The target is an ester cyclase from Streptomycetaceae.

Target sequence: MPTTLTAEQQREVIEKVFHEGLDLGDLSAADRYLTADFRNNGSHDDSMRGPEAFKHTIKIQQSAFSDIRYEILDFISMGDKAAIRWVMHGKHTGPFIGIPATGLQVQHQAIIWFRFEGDRIAERWGIVDNFTLERFLKSGGKPVGPLTPAGANGGPGAGKPAA

Starting nanobody binder, with residues numbered sequentially along the chain: EVQLVESGGRLVRTGGSLRLSCAASGDTASIIVIGWFRQAPGKEREVVAEIVRKSGKAWHADFVKGRFTISRDNAKNTVYLQMNSLKPEDTAVYYCAALTLYNTGLGYNHWGQGTQVTVSS

Predicted structure:
Amino acid sequence: MPTTLTAEQQREVIEKVFHEGLDLGDLSAADRYLTADFRNNGSHDDSMRGPEAFKHTIKIQQSAFSDIRYEILDFISMGDKAAIRWVMHGKHTGPFIGIPATGLQVQHQAIIWFRFEGDRIAERWGIVDNFTLERFLKSGGKPVGPLTPAGANGGPGAGKPAA
Amino acid sequence: EVQLVESGGRLVRTGGSLRLSCAASGDTASIIVIGWFRQAPGKEREVVAEIVRKSGKAWHADFVKGRFTISRDNAKNTVYLQMNSLKPEDTAVYYCAALTLYNTGLGYNHWGQGTQVTVSS
Repeated sequence: MPTTLTAEQQREVIEKVFHEGLDLGDLSAADRYLTADFRNNGSHDDSMRGPEAFKHTIKIQQSAFSDIRYEILDFISMGDKAAIRWVMHGKHTGPFIGIPATGLQVQHQAIIWFRFEGDRIAERWGIVDNFTLERFLKSGGKPVGPLTPAGANGGPGAGKPAA
Repeated sequence: EVQLVESGGRLVRTGGSLRLSCAASGDTASIIVIGWFRQAPGKEREVVAEIVRKSGKAWHADFVKGRFTISRDNAKNTVYLQMNSLKPEDTAVYYCAALTLYNTGLGYNHWGQGTQVTVSS
């Protein structure tokens, strides 16, 4: 019998998989909360499948960061789909995205969609802001803000009438 | 390149102990996780234990918790599997594997040739 979780129940599953798997590094969380055919979509490698795909992510995170803590900043839900915005707090203690350990404290953000089958997560789509993290790490921890749009600070055509 | 060589597999009696070694050579600085796997005849290969090279954080499969312990000696580029309270069900070829920072797929991208462990009743 298909079971549709409430939004609150969906959030609880997501919170558990993030805390048990990502914060604590418990690989068996992948088996508890994901379907056997789980797909980690929207990444560079759509061949990543099943709970092993998430276990791989946990191992990478545990090798790259210490004191990992995920915080869910926003949550929305409709039917069998839910989306979150999260921030990861951690110390950069091993290689990540081609950058050797820096020792810096990071705040790494993403927006992720999930699709549920019963009480388990079946698919994930996501955009992870590696660009901001990379700039932060390569700059030695200098704050990184959004780029000013072209023309806003006096670039070509900004606020100047043609003669 | 990373090369892995397992050693220490042999015949032991039920209840006995054995320590397996996995010696790494080549680009050992690229290794981020080392794991022990096993495969019994007619069965699928299964993870036994894994360890993060730098931090020493380790994971053990439920079927070996309390009996097997993974450890590492980074000065020797060697990872160990201490196997206690051995059972006939532990009979398998044991493989060492490495996940390196150059891996582009799931799982481990370097494997040893294996060492046979046989547990007699």

Every structure and binding effect described here is computed, not measured.

## Candidate 1: W59Y

Problem: The swap W59Y replaces a tryptophan in the binder's CDR2 loop with tyrosine. What does a smaller aromatic ring do?

Solution: Predicted affinity falls, so the starting design stays. Binder Trp59 rests against target Leu27, Lys59 and Gln62 and hydrogen-bonds to the backbone of Gly25. The tyrosine variant cannot be placed reliably, but its ring probably cannot reproduce both the packing and the bond.

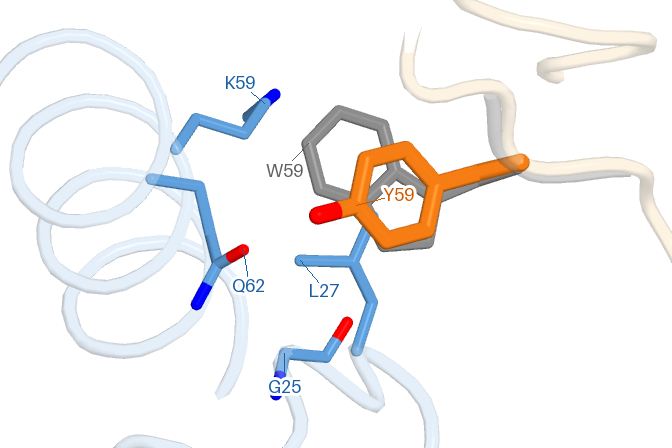
W59Y overlaid on the earlier pose, with the old side chain gray, the new one orange, and target Gly25, Leu27, Lys59 and Gln62 blue. Here and below, any dashes link polar atoms that lie close in one sampled model; the text goes by what most predictions agree on, which may be fewer bonds.

## Candidate 2: L106K

Problem: In the binder's CDR3, L106K trades leucine for lysine. How does a positive charge fare here?

Solution: Predicted affinity rises, and L106K is carried forward. The leucine lies against target Met48 and His56, whereas the lysine only grazes Ser47 and Met48. Nearby, binder Asn103 gains a hydrogen bond to target His56. Replacing the leucine may free that histidine for a polar partner.

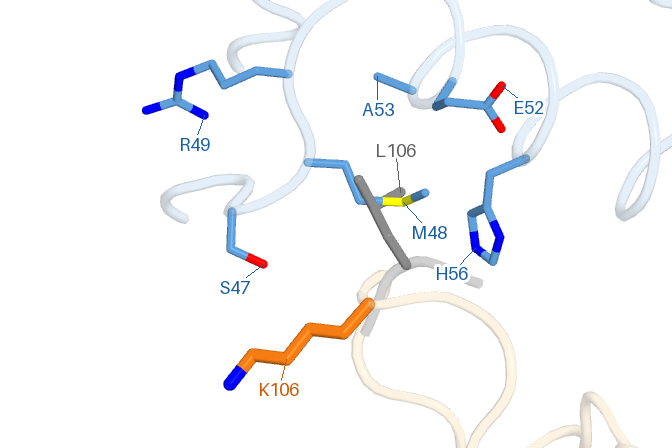
L106K beside target Ser47, Met48, Glu52 and His56.

## Candidate 3: K106F

Problem: What if the same binder position takes a phenylalanine, K106F?

Solution: Predicted affinity falls sharply, and Lys106 stays. The lysine makes only glancing contact with target Ser47 and Met48, yet with phenylalanine no dependable binding mode emerges. Since lysine also outranks leucine, this spot seems to prefer a flexible, charged side chain to a hydrophobic one.

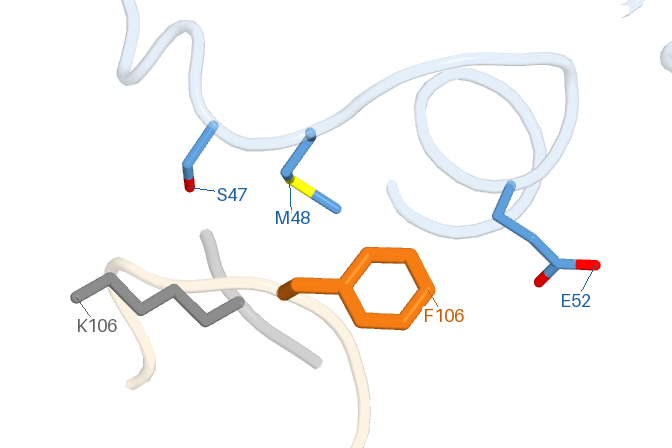
K106F with target Ser47, Met48 and Glu52.

## Candidate 4: I32Y

Problem: I32Y puts an aromatic ring into the binder's CDR1. Which way does the prediction move?

Solution: There is a large fall in predicted affinity, so Ile32 remains. That isoleucine sits against target Ser63. The variant's placement is uncertain, but a tyrosine could well be too bulky so close to the target helix.

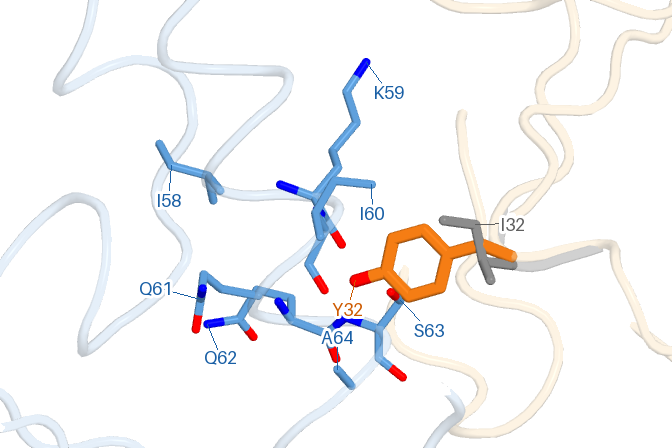
I32Y laid onto the earlier pose, alongside target residues Ile58 through Ala64.

## Candidate 5: W59M

Problem: Methionine is hydrophobic and flexible. How does W59M, in the binder's CDR2, compare with the best design so far?

Solution: Predicted affinity falls far below it, and the swap is dropped. No trustworthy pose is found. Methionine has neither the ring NH to donate a hydrogen bond to target Gly25 nor a broad face for Leu27, Lys59 and Gln62, which may explain the loss.

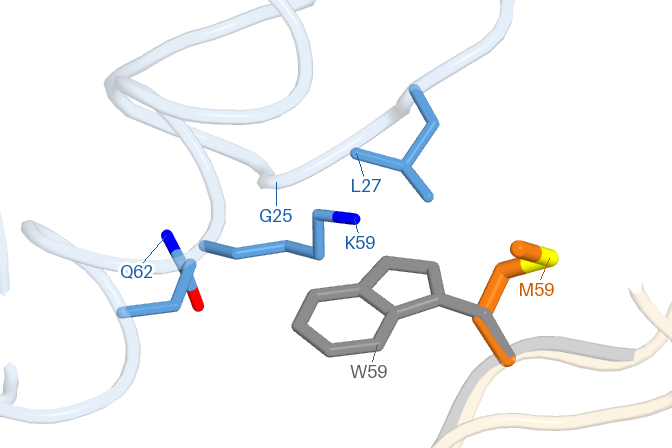
W59M superimposed on the earlier pose, near target Gly25, Leu27, Lys59 and Gln62.

## Candidate 6: I32V

Problem: I32V shortens the binder's CDR1 isoleucine by one carbon. What follows?

Solution: Predicted affinity falls steeply, and Ile32 is retained. Valine may be too short to keep the packing against target Ser63. With no reliable structure for the variant, the contacts do not explain why so small a change costs so much.

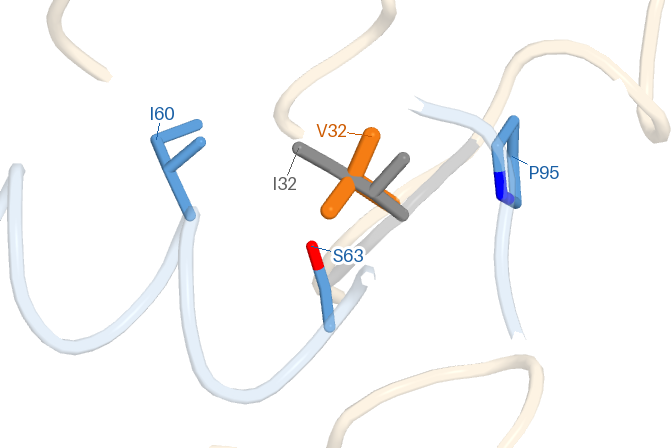
I32V on the earlier pose, with target Ile60, Ser63 and Pro95.

## Candidate 7: K57N

Problem: In the binder's CDR2, K57N exchanges lysine for a shorter, neutral asparagine. What is the effect?

Solution: The swap brings a steep fall in predicted affinity and is set aside. Binder Lys57 lies along target Gly25 and Gln62, while the variant has no well-defined position on the target. Lost reach is a plausible cause, though lost charge could matter too.

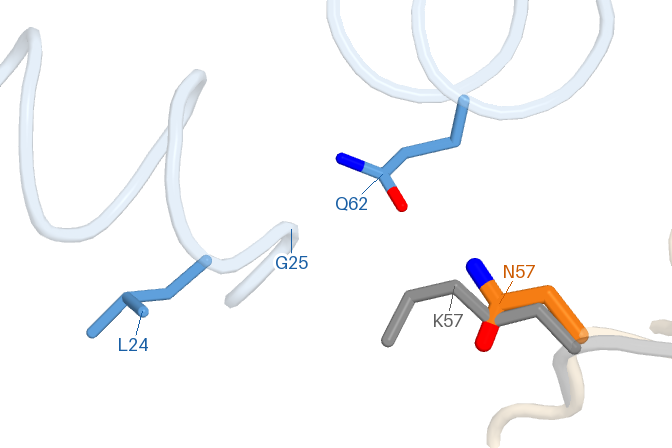
K57N overlaid on the earlier pose, next to target Leu24, Gly25 and Gln62.

## Candidate 8: N103H

Problem: Asparagine and histidine can both form hydrogen bonds. What does N103H do in the binder's CDR3?

Solution: Predicted affinity falls, leaving Asn103 in place. Its amide hydrogen-bonds to target His56. The variant cannot be modelled with confidence, but a larger ring may not offer that bond at the same distance and angle.

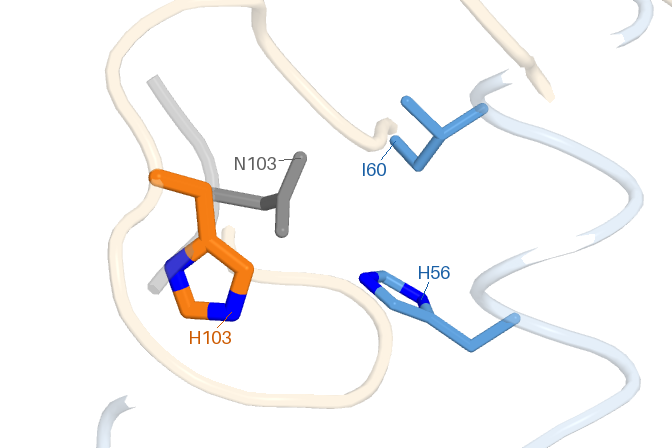
N103H beside target His56 and Ile60.

## Candidate 9: E50R

Problem: E50R reverses a charge in the binder's CDR2. How does the design respond?

Solution: Its predicted affinity falls heavily, so Glu50 stays. The glutamate forms a salt bridge with target Lys59. Arginine would remove that pairing and bring two positive charges together, a likely reason why no convincing complex is predicted.

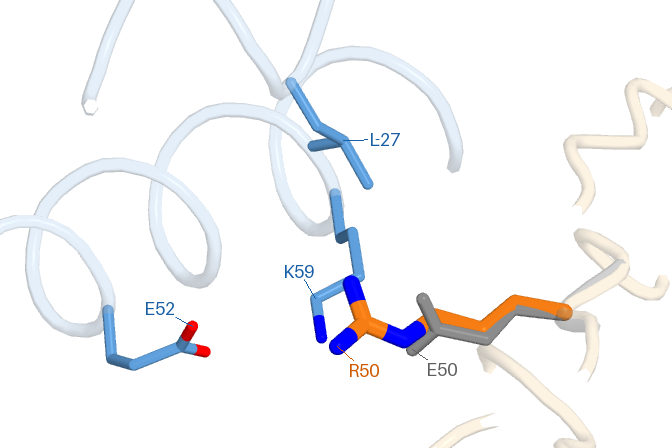
E50R laid onto the earlier pose, with target Leu27, Glu52 and Lys59.

## Candidate 10: V52I

Problem: V52I adds one carbon to a branched side chain in the binder's CDR2. What comes of it?

Solution: Predicted affinity rises, making this the best design so far. Valine touches target Ser63, and isoleucine reaches Gln62 as well, which suggests a fuller fit against the helix. Elsewhere, binder Val33 now meets target Lys59, and binder Lys54 hydrogen-bonds to the backbone of target Thr93, while binder Trp59 loses contact with target Gln62.

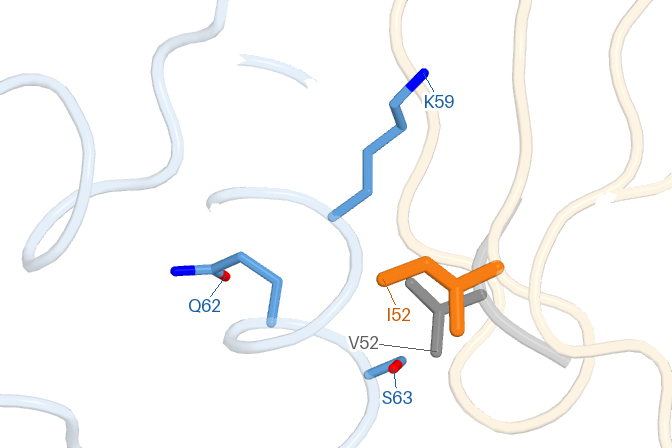
V52I with target Lys59, Gln62 and Ser63.

## Candidate 11: W59G

Problem: With L106K and V52I in place, W59G removes a CDR2 side chain from the binder. What happens?

Solution: Predicted affinity falls a long way, and the tryptophan is kept. Glycine has nothing to replace the ring's packing against target Leu27 and Lys59 or its bond to Gly25. It may also loosen the binder's backbone, although the variant's pose is too uncertain to tell.

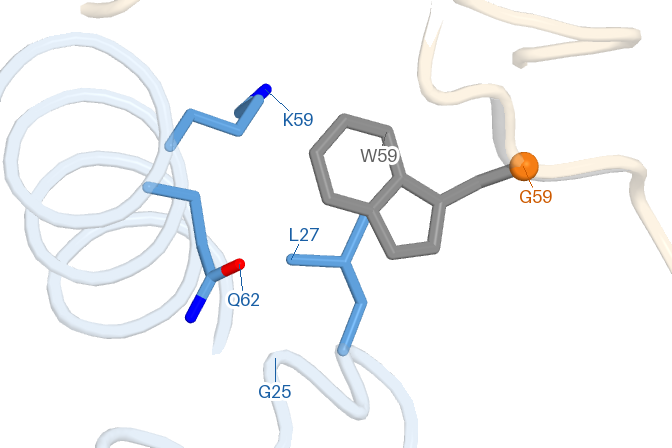
W59G on the earlier pose, near target Gly25, Leu27, Lys59 and Gln62.

## Candidate 12: I52L

Problem: I52L moves the branch point of a binder CDR2 side chain without changing its size. Does that matter?

Solution: Predicted affinity is essentially unchanged, and the best design so far keeps Ile52. Both isomers nestle against target Gln62 and Ser63. Given valine's lower rank, reach appears to count for more here than exact shape.

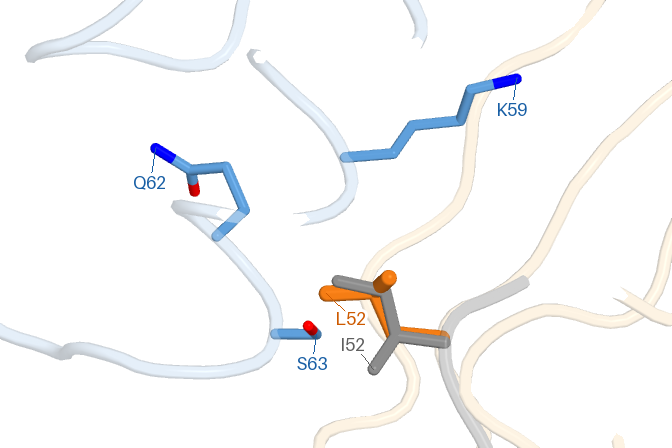
I52L beside target Lys59, Gln62 and Ser63.

## Candidate 13: W59Y

Problem: How does the CDR2 swap W59Y fare now that the binder carries Lys106 and Ile52?

Solution: This time predicted affinity falls sharply, so Trp59 remains. The tryptophan still bonds to the backbone of target Gly25 and covers Leu27 and Lys59, whereas the tyrosine variant again lacks a reliable pose. Aromatic character alone seems insufficient.

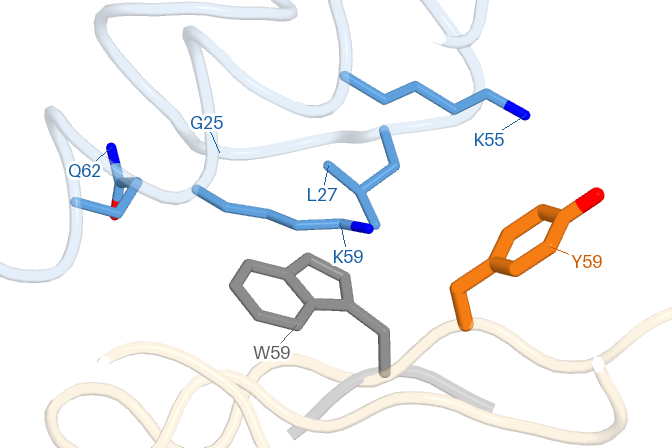
W59Y with target Gly25, Leu27, Lys55, Lys59 and Gln62.

## Candidate 14: K54E

Problem: K54E turns a positive charge in the binder's CDR2 into a negative one. What should we expect?

Solution: Predicted affinity holds about level, and the swap is not adopted. The lysine's hydrogen bond to the backbone of target Thr93 gives way to a faint contact from glutamate. Binder Trp59 regains target Gln62, while binder Val33 parts from target Lys59. These shifts may cancel, or the bond may simply be worth little.

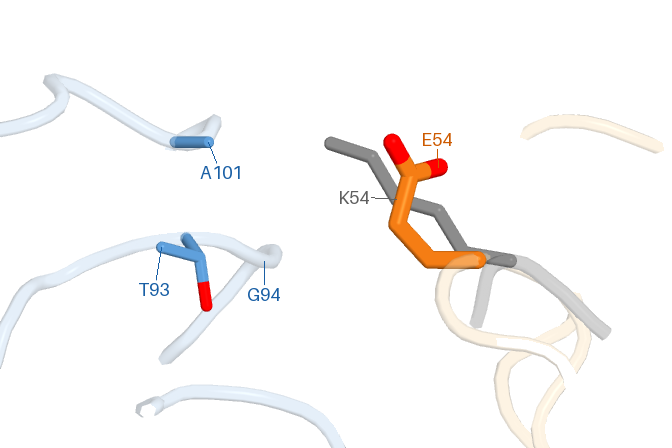
K54E near target Thr93, Gly94 and Ala101.

## Candidate 15: L101W

Problem: L101W places a bulky tryptophan in the binder's CDR3. What does the extra size do?

Solution: Predicted affinity rises, and Trp101 joins the best design so far. Leucine contacts target Pro95, while tryptophan spans both Pro95 and Gly98. Proline stacks well against aromatic rings and glycine leaves the backbone accessible, so this target loop probably suits a broad, flat side chain.

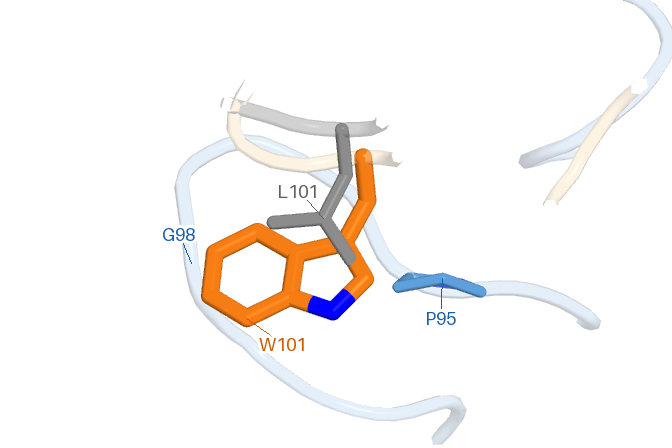
L101W with target Pro95 and Gly98.

## Candidate 16: Y108V

Problem: Further along the binder's CDR3, Y108V replaces tyrosine with valine. Where does this candidate rank?

Solution: It ranks lower: predicted affinity falls, and Tyr108 stays. The tyrosine only brushes target Lys59, and valine makes no lasting contact. Binder Thr104 actually gains a hydrogen bond from its backbone to target His56, plus packing against target Ile60. The contacts do not account for the fall; perhaps the tyrosine supports the loop's shape.

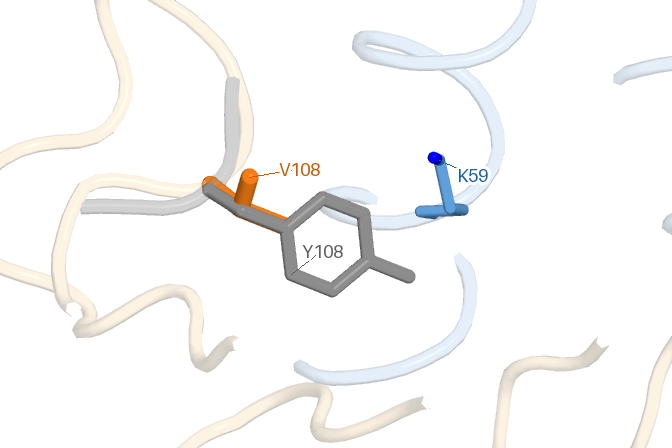
Y108V beside target Lys59.

## Candidate 17: E50V

Problem: What if the binder's CDR2 glutamate becomes small and hydrophobic, as in E50V?

Solution: A large fall in predicted affinity rules the swap out. Binder Glu50 both leans against target Lys59 and pairs with its charge, and the valine variant cannot be placed securely. As neutral and positive replacements both fare badly, the salt bridge itself is probably important.

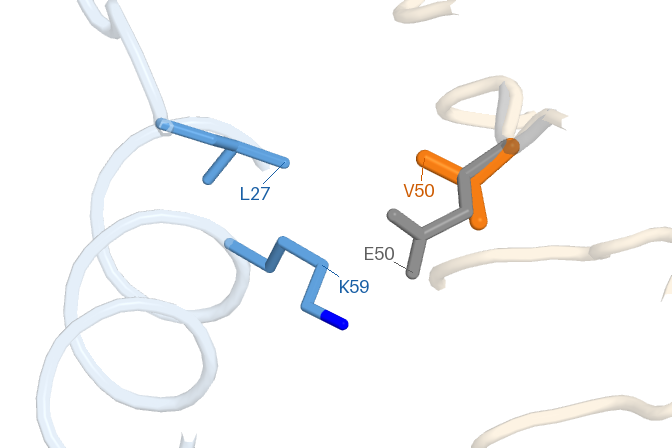
E50V superimposed on the earlier pose, with target Leu27 and Lys59.

## Candidate 18: I32D

Problem: I32D brings a negative charge into the binder's CDR1. How does it compare?

Solution: Predicted affinity falls greatly, and Ile32 is kept. By now the isoleucine touches target Pro95 as well as Ser63. The variant yields no credible pose, and aspartate would presumably give up nonpolar packing while partly burying a charge.

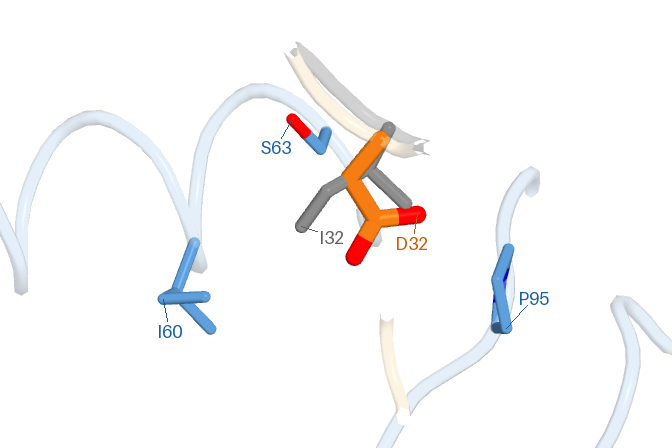
I32D overlaid on the earlier pose, near target Ile60, Ser63 and Pro95.

## The overall best design

Candidate 15 ranks highest, combining V52I, L101W and L106K. Its predicted affinity is far above that of the starting design, and its interface is modelled with moderate confidence.

Its sequence: EVQLVESGGRLVRTGGSLRLSCAASGDTASIIVIGWFRQAPGKEREVVAEIIRKSGKAWHADFVKGRFTISRDNAKNTVYLQMNSLKPEDTAVYYCAALTWYNTGKGYNHWGQGTQVTVSS

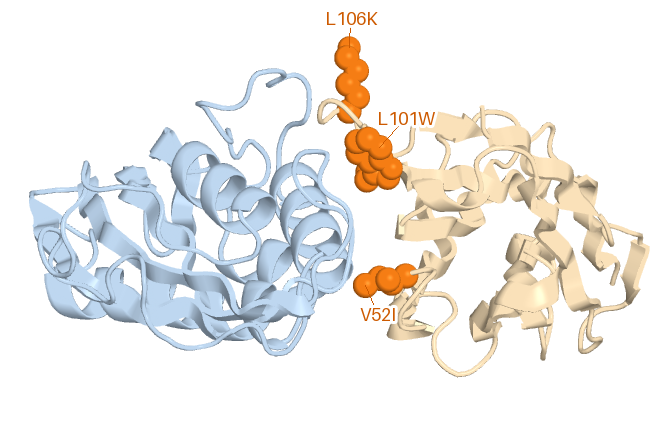
The whole final complex, with the target pale blue, the binder pale orange and the side chains changed by V52I, L101W and L106K as orange spheres.

## What this target wants from a binder

The predictions favor a CDR2 that holds the target around Gly25 and along the helix bearing Lys59, Gln62 and Ser63. Binder position 50 calls for glutamate, to pair with target Lys59. Binder position 59 calls for tryptophan, which combines broad packing with a hydrogen bond to the backbone of target Gly25. Binder Lys57 supplies a long side chain that lies against target Gly25 and Gln62 and, in the final model, bonds to the backbone of Leu24. At binder position 52, either isoleucine or leucine reaches both target Gln62 and Ser63, while position 54 tolerates either charge.

In CDR1, the predictions favor Ile32, a mid-sized hydrophobic residue set against target Ser63 and Pro95. In CDR3, they favor a flat Trp101 over target Pro95 and Gly98, and a flexible Lys106, which ends up against target Asp45. Binder Asn103 and Tyr108 each outrank the one alternative tried. Binder Leu99 contacts target His56, but no swap tests it.

The changes to avoid, judging by predicted affinity, are removing the binder's negative charge at position 50, shrinking Trp59, putting asparagine at 57 or phenylalanine at 106, and making position 32 bulkier, smaller or acidic.